# Side-chain swaps in a minibinder against a winged helix-turn-helix regulator

The surface covered by the binder was a mostly helical patch on a winged helix-turn-helix transcriptional regulator from Gammaproteobacteria. It combined nonpolar side chains with charged ones and took in a short stretch of loop.

Target sequence: MTMNAQQFPYDVYDDRCPTRDVLARLADKWALLVLGRLEKGPVRFNHLKRDIRGVTQKMLTQTLRKLERDGYISRKVYATVPITVEYHLTQLGKTLTDTITVMACWVEDNMDAIRQAQIVFDTRLGQNSGS

Starting minibinder, 81 residues: SLEEKLKYAKASKQSYQDYMLMLMALAEIRINQLEKNPGDEEAAKKAKELKEYLKFMEEKFKKTTKEYEEYIAELEKLVNQ

Computed backbone of the complex, before any changes:
Amino acid sequence: MTMNAQQFPYDVYDDRCPTRDVLARLADKWALLVLGRLEKGPVRFNHLKRDIRGVTQKMLTQTLRKLERDGYISRKVYATVPITVEYHLTQLGKTLTDTITVMACWVEDNMDAIRQAQIVFDTRLGQNSGS
Amino acid sequence: SLEEKLKYAKASKQSYQDYMLMLMALAEIRINQLEKNPGDEEAAKKAKELKEYLKFMEEKFKKTTKEYEEYIAELEKLVNQ
């Protein structure tokens, strides 16, 4: 049998490595906002789009697909008239949302320090730009 | 070189935007969590403070993004001379 990628379940040099995908979700604004909204309960696409200010339909569709592929959300279809589609956190998605909540609490606790540091830095930058 | 300055400015703009958008998203998430508890006066106070922070961050984001865009445009003109 020749050596090929099929001998390794995960190719650690592939930019689609699952570890990289997890880290990318934590840095993805739209993924964070979708997960944060779903923590409160299931929601339809149009309600997500309304609740997440500034998101386009294309961005939201792409984000939902990535989150579903990664196992953080599931899509449920209901036989109503018209057909209703809802998005739900999975159990795995809930664990990720718990981590996001820790980060959100950290922002709450440190917002004044972050703001003050930015003001100080920007004041120095304005004073140094003439040199 | 001017071309190196242009590449660095674009990368710096992207890094700044990613960081600020993440912070603003986290603040928005926390605001929504705090507002889930009607009648909790301490949560309402914290949510109000976070909303003021979010407004500050949004204004800062717009201003700094515009400064990056103007600087990048200036560099692009110089590179094309």
């Amino acid at each position: 049998m020749t050596m090929n990628a099929q001998q390794f379940p995960y190719d650690v040099y592939d930019d689609r490595c699952p570890t990289r995908d997890v880290l990318a979700r934590l840095a993805d604004k739209w993924a964070l906002l979708v997960l944060g909204r779903l923590e409160k309960g299931p929601v339809r696409f149009n309600h997500l789009k309304r609740d997440i200010r500034g998101v386009t339909q294309k961005m939201l569709t792409q984000t939902l697909r990535k989150l579903e592929r990664d196992g953080y959300i599931s899509r449920k279809v209901y036989a109503t008239v018209p057909i209703t589609v809802e998005y739900h956190l999975t159990q795995l998605g809930k664990t990720l949302t718990d981590t996001i909540t820790v980060m959100a609490c950290w922002v709450e606790d440190n917002m004044d320090a972050i703001r003050q540091a930015q003001i100080v830095f920007d004041t120095r930058l304005g004073q140094n730009s003439g040199s | 070189s001017l071309e190196e300055k242009l590449k660095y400015a674009k990368a710096s703009k992207q890094s700044y935007q990613d960081y600020m958008l993440m912070l603003m998203a986290l603040a928005e998430i926390r605001i929504n969590q705090l507002e889930k508890n009607p009648g909790d006066e301490e949560a309402a106070k914290k949510a109000k403070e976070l909303k003021e922070y979010l407004k500050f961050m949004e204004e800062k984001f717009k201003k700094t993004t515009k400064e990056y865009e103007e600087y990048i445009a200036e560099l692009e003109k110089l590179v094309n001379q």

All structures and binding effects described here were computed, not measured. Each variant was made from, and compared with, the best design up to that point, called the parent. Swaps always refer to binder residues.

## 1. p.Leu26Arg/p.Ile29Lys

In the binder's first helix, Leu26 rested against target Met103, Ala104 and Val107, and Ile29 against target Leu32 and Gly36. When both became basic, the modelled interface deteriorated sharply, leaving no reliable binding pose. Burying charges against these nonpolar residues was probably costly.

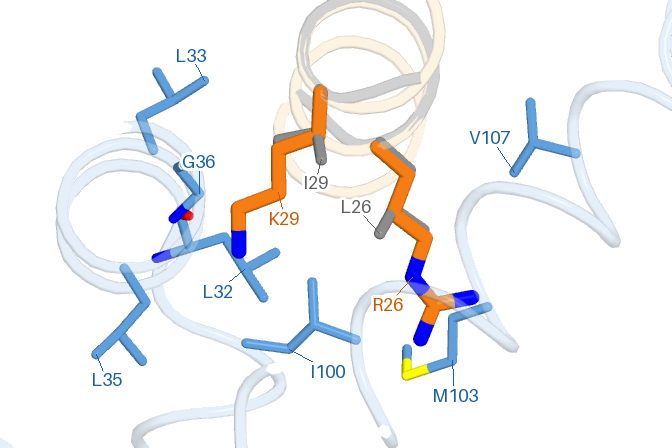
The p.Leu26Arg/p.Ile29Lys variant laid onto the parent's pose, with old side chains gray, new ones orange, and target residues including Leu32, Gly36, Met103 and Val107 blue. Throughout, dashed lines are the polar contacts of just the one model drawn; the description keeps to bonds found in a majority of the models.

## 2. p.Glu28Asn

Binder Glu28, on the first helix, lay against target Leu33. Asparagine in its place made the modelled interface deteriorate greatly, and the binder could not be placed with confidence. The shorter, neutral side chain may have lost reach, and asparagine also favors helices less than glutamate does.

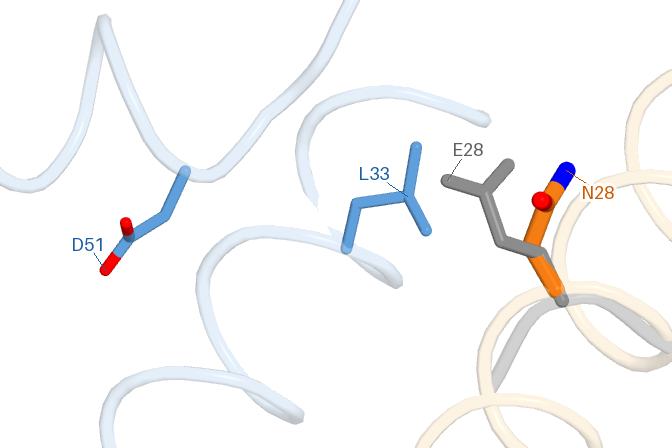
The p.Glu28Asn swap beside target Leu33 and Asp51.

## 3. p.Arg30Ile/p.Glu58Asp

Binder Arg30 contacted target Ala104 and Cys105 and formed a salt bridge with Glu108, while Glu58, on the binder's second helix, paired with target Arg53. The modelled interface deteriorated severely, and no dependable pose emerged. Isoleucine has no charge and aspartate reaches less far than glutamate, so either salt bridge could have suffered.

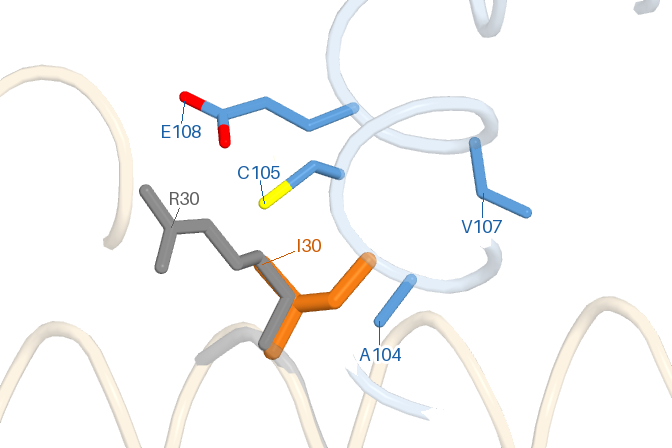
The p.Arg30Ile swap laid onto the parent's pose, near target Ala104, Cys105 and Glu108.

## 4. p.Gln33Met/p.Glu58Gly

Gln33, in the binder's first helix, hydrogen-bonded to target Thr101, and binder Glu58 bridged to target Arg53. With methionine and glycine there, the modelled interface deteriorated. The pose was uncertain, but the loss of either polar contact, or a helix loosened by glycine, could account for the result.

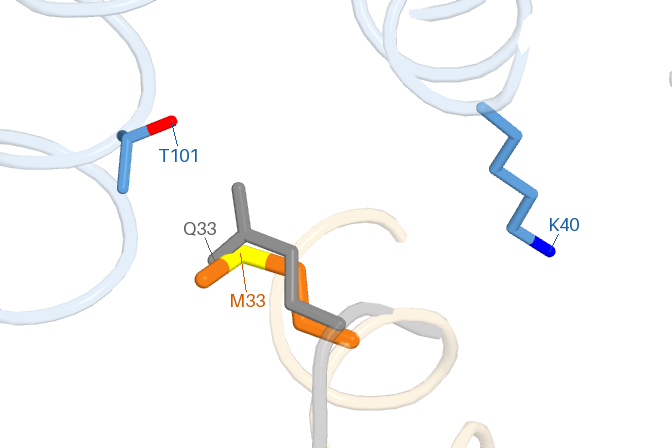
The p.Gln33Met swap with target Lys40 and Thr101.

## 5. p.Leu26Met/p.Glu58Pro

Methionine replaced binder Leu26 on the patch around target Ala104, and proline replaced the glutamate paired with target Arg53. A large deterioration of the modelled interface followed, without a trustworthy pose. Proline removes the charge and tends to disrupt helices, although the more flexible methionine may also have contributed.

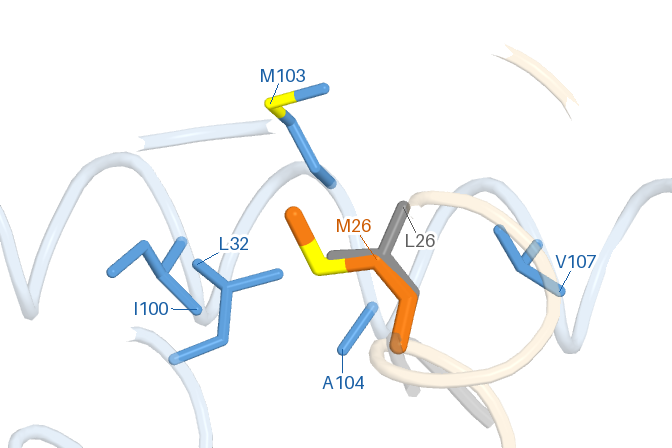
The p.Leu26Met swap among target Leu32, Ile100, Met103, Ala104 and Val107.

## 6. p.Lys46Tyr

Lys46, on the binder's second helix, only grazed target Glu108. The modelled interface deteriorated with tyrosine, and the binder's placement became unclear. So faint an original contact explained little, though a rigid aromatic ring may have fitted poorly beside the acidic side chain.

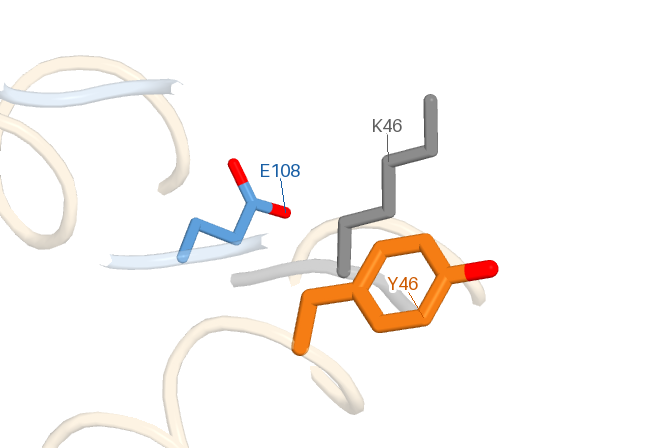
The p.Lys46Tyr swap near target Glu108.

## 7. p.Leu26Thr

This variant changed only binder Leu26, the partner of target Met103, Ala104 and Val107. The modelled interface deteriorated steeply, with no well-defined pose. Threonine is smaller, partly polar and branched next to the backbone, so it probably could not cover the nonpolar patch as leucine had.

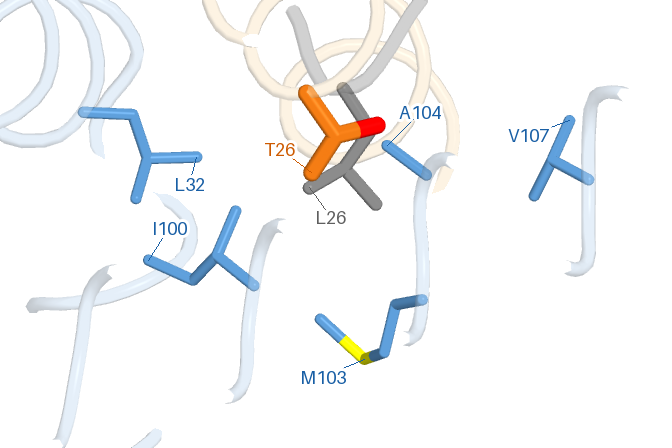
The p.Leu26Thr swap facing target Met103, Ala104 and Val107.

## 8. p.Leu26Tyr/p.Phe56Asp

Binder Leu26, next to target Met103 and Val107, became tyrosine. Phe56, which lay along target Arg115 and Ile119 from the binder's second helix, became aspartate. Together they made the modelled interface deteriorate heavily, and new contacts could not be assigned. Tyrosine may have crowded its site, while aspartate offered little nonpolar surface in place of the ring.

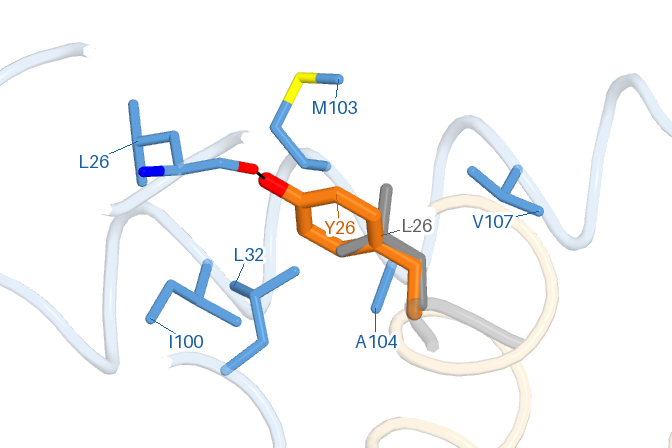
The p.Leu26Tyr swap amid target Leu32, Ile100, Met103 and Val107.

## 9. p.Leu26Phe/p.Leu50Ala

Phenylalanine took the place of binder Leu26 by target Ala104, and alanine that of second-helix Leu50, which touched target Glu108 and Met111. The modelled interface deteriorated greatly and yielded no credible pose. Too much bulk at one site, too little at the other, or both could have been responsible.

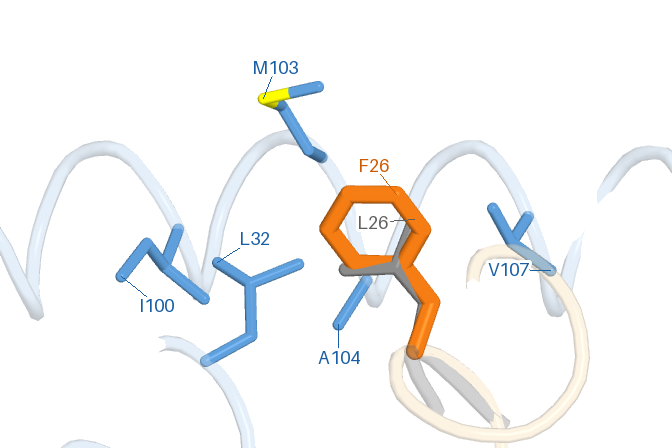
The p.Leu26Phe swap with target Ile100, Met103, Ala104 and Val107.

## 10. p.Asn32Trp

Asn32, in the binder's first helix, made only marginal contact with target Lys40. With tryptophan, the modelled interface improved greatly, and this variant became the parent.

Binder Trp32 settled against target Leu33, Gly36 and Arg37, and binder Ile29 gained contact with target Leu33. Glycine has no side chain and can leave a shallow hollow on a helix. The broad indole ring probably covered such a hollow at Gly36, burying surface that asparagine had left open.

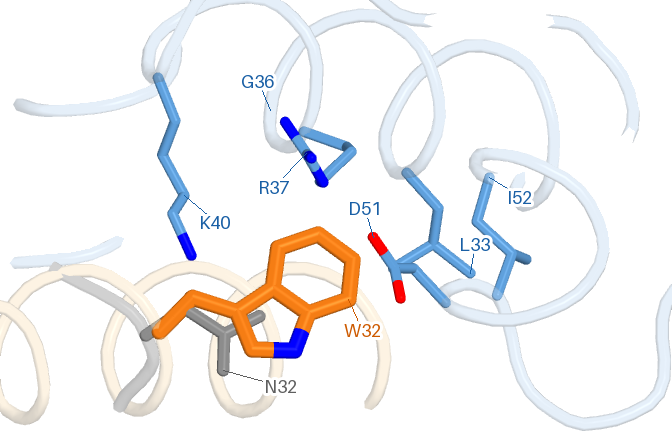
The p.Asn32Trp swap beside target Leu33, Gly36, Arg37 and Lys40.

## 11. p.Ala25Gln/p.Glu58Val

In the new parent, first-helix Ala25 sat against target Leu32 and Leu33, and binder Glu58 still paired with target Arg53. Replacing both caused the modelled interface to deteriorate sharply, with the pose left unresolved. Glutamine may have been too large for alanine's space, and valine could not form the salt bridge.

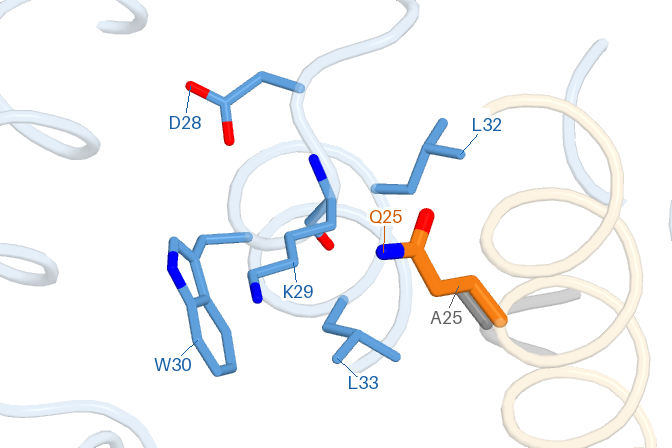
The p.Ala25Gln swap near target Lys29, Leu32 and Leu33.

## 12. p.Ala27Lys

Ala27, also on the binder's first helix, just brushed target Val107. Lysine there brought a severe deterioration of the modelled interface and no reliable pose. The light contact did not explain so large an effect; perhaps the long, charged side chain disturbed packing within the binder.

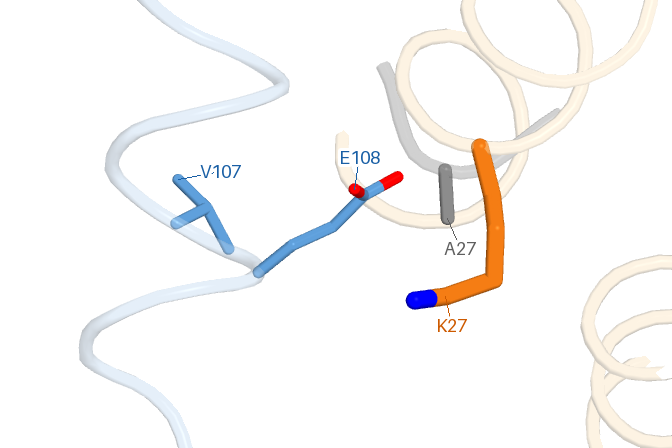
The p.Ala27Lys swap next to target Val107 and Glu108.

## 13. p.Glu49Ser/p.Phe56Trp

On the binder's second helix, Glu49 scarcely reached target Met111, while Phe56 leaned on target Arg115 and Ile119. The modelled interface improved, and both swaps were carried forward.

Binder Ser49 remained peripheral, whereas Trp56 kept the old ring's partners and added target Gln118. A wider ring lying across long side chains is a plausible cause, but neither swap was tested alone.

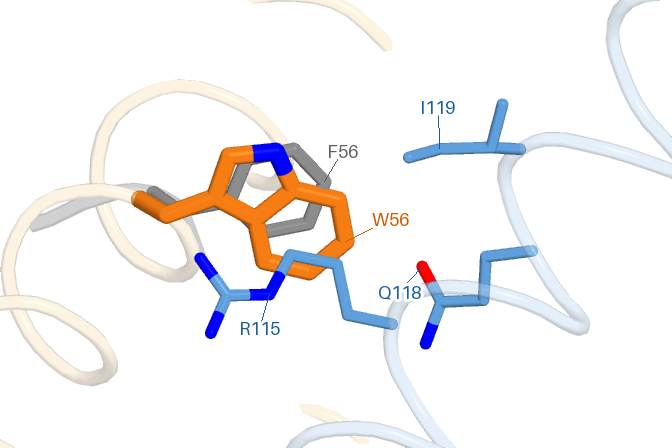
The p.Phe56Trp swap with target Arg115, Gln118 and Ile119.

## 14. p.Lys60Arg

Binder Lys60, further along the second helix, formed a salt bridge with target Asp122. Arginine left the modelled interface essentially unchanged, and the parent was retained. The bridge persisted, suggesting that either positive side chain could serve.

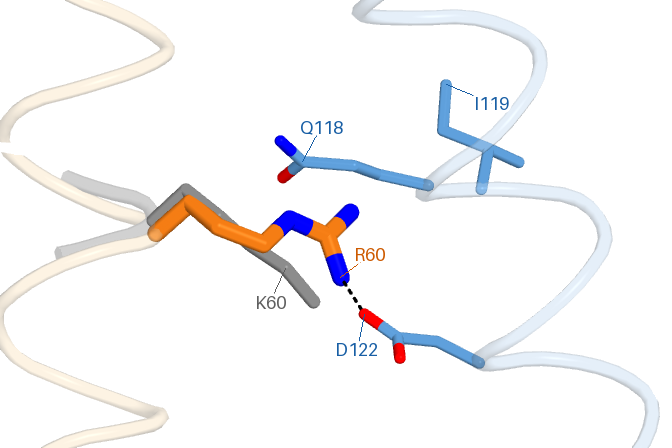
The p.Lys60Arg swap near target Gln118, Ile119 and Asp122.

## 15. p.Lys46Ile/p.Ala73Glu

Binder Lys46 by now rested on target Glu108, while Ala73, on the same binder helix, had no consistent target contact. The modelled interface held about level, and neither swap was kept. Binder Ile46 still touched Glu108, and Glu73 found no steady partner, so an aliphatic chain could apparently stand in for lysine's packing.

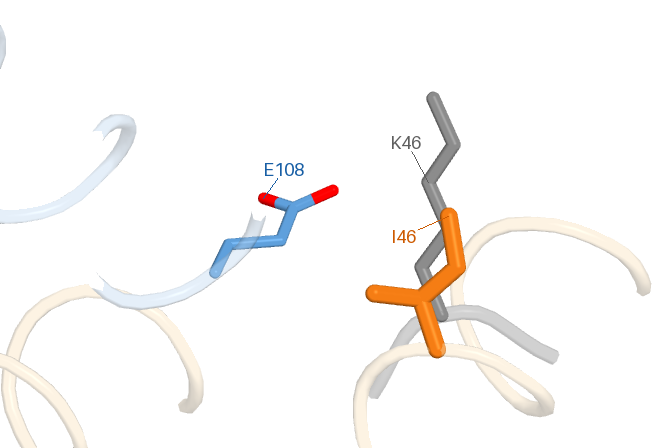
The p.Lys46Ile swap beside target Glu108.

## 16. p.Arg30Asn/p.Trp32Asn

Asparagine replaced both binder Arg30, salt-bridged to target Glu108, and binder Trp32, which covered target Leu33, Gly36 and Arg37. The modelled interface deteriorated drastically, and no pose could be trusted. Undoing the tryptophan's gain probably explained part of this, so the cost of losing arginine could not be separated.

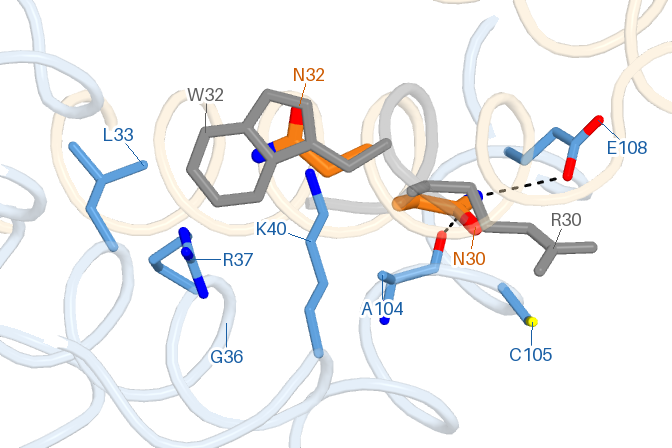
The p.Arg30Asn/p.Trp32Asn swaps with target Leu33, Gly36, Arg37, Ala104 and Glu108.

## 17. p.Leu21Tyr/p.Glu28Phe

In the binder's first helix, Leu21 contacted target Lys29 and Glu28 contacted target Leu33. When both became aromatic, the modelled interface deteriorated. Binder Tyr21 stayed on Lys29, but Phe28 hardly met Leu33, and the salt bridge from binder Glu58 to target Arg53 disappeared. The added bulk may have shifted neighboring side chains.

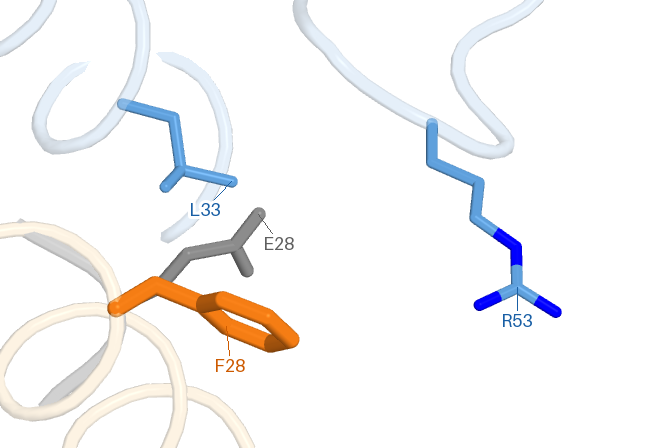
The p.Glu28Phe swap near target Leu33 and Arg53.

## 18. p.Lys36Ala/p.Lys46Arg

Lys36, on the binder's first helix, lay against target Lys40, and binder Lys46 against target Glu108. This pair of swaps improved the modelled interface, and both were kept.

Binder Arg46 maintained the packing and added a salt bridge to Glu108, while Ala36 only skimmed Lys40. The gain may have come from the new charge pair, from less repulsion between lysines, or from both.

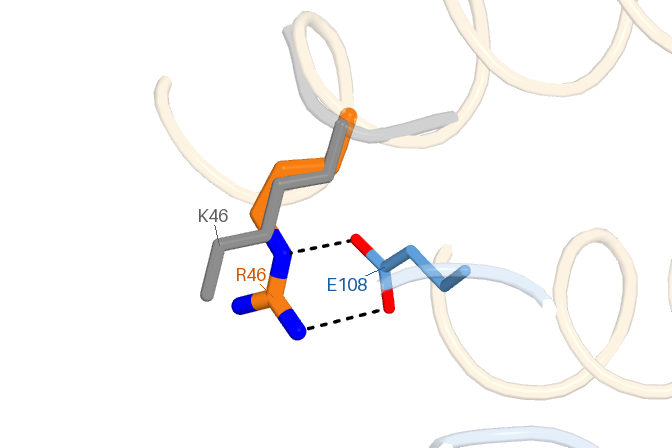
The p.Lys46Arg swap facing target Glu108.

## What this target wants from a binder

The best design was variant 18, carrying p.Asn32Trp/p.Lys36Ala/p.Lys46Arg/p.Glu49Ser/p.Phe56Trp. Its modelled interface was greatly improved over the start and was predicted with confidence.

Final sequence: SLEEKLKYAKASKQSYQDYMLMLMALAEIRIWQLEANPGDEEAAKRAKSLKEYLKWMEEKFKKTTKEYEEYIAELEKLVNQ

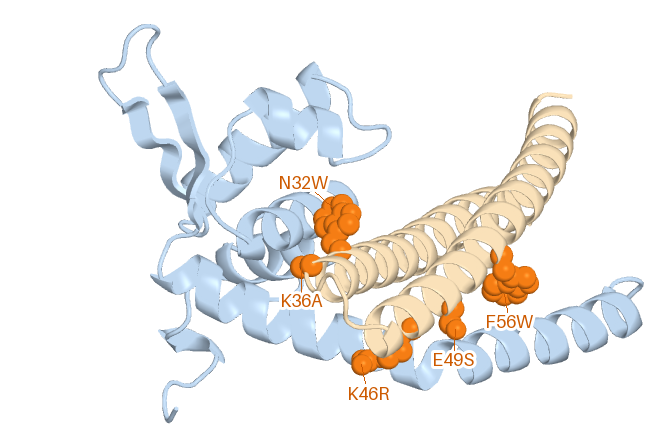
The whole final complex, with the target pale blue, the binder pale orange, and side chains that differ from the start as orange spheres.

On the binder's first helix, the predictions favored closely fitted nonpolar side chains: a small Ala25 against target Leu32 and Leu33, Leu26 against target Met103, Ala104 and Val107, and Ile29 and a broad Trp32 around target Leu33 and Gly36. Trp32 gave the clearest gain from a single swap. On the second helix, the favored design placed Leu50 and Tyr53 on target Met111, and a large aromatic, Trp56, on target Arg115 and Gln118.

Around this core, the predictions favored complementary polar groups. Binder Arg30 and Arg46 paired with target Glu108, binder Glu58 with target Arg53, and either lysine or arginine at binder position 60 with target Asp122. Binder Gln33 hydrogen-bonded to target Glu39 and Thr101. Support for Arg30, Gln33, Arg46 and Glu58 came only from combined swaps, so their individual worth remained uncertain.

The predictions disfavored threonine at binder position 26, lysine at 27, asparagine at 28 and tyrosine at 46, each tested alone. They also disfavored every variant that replaced binder Leu26, Arg30 or Glu58. Overall, they favored keeping the existing core and salt bridges while extending contact from their edges.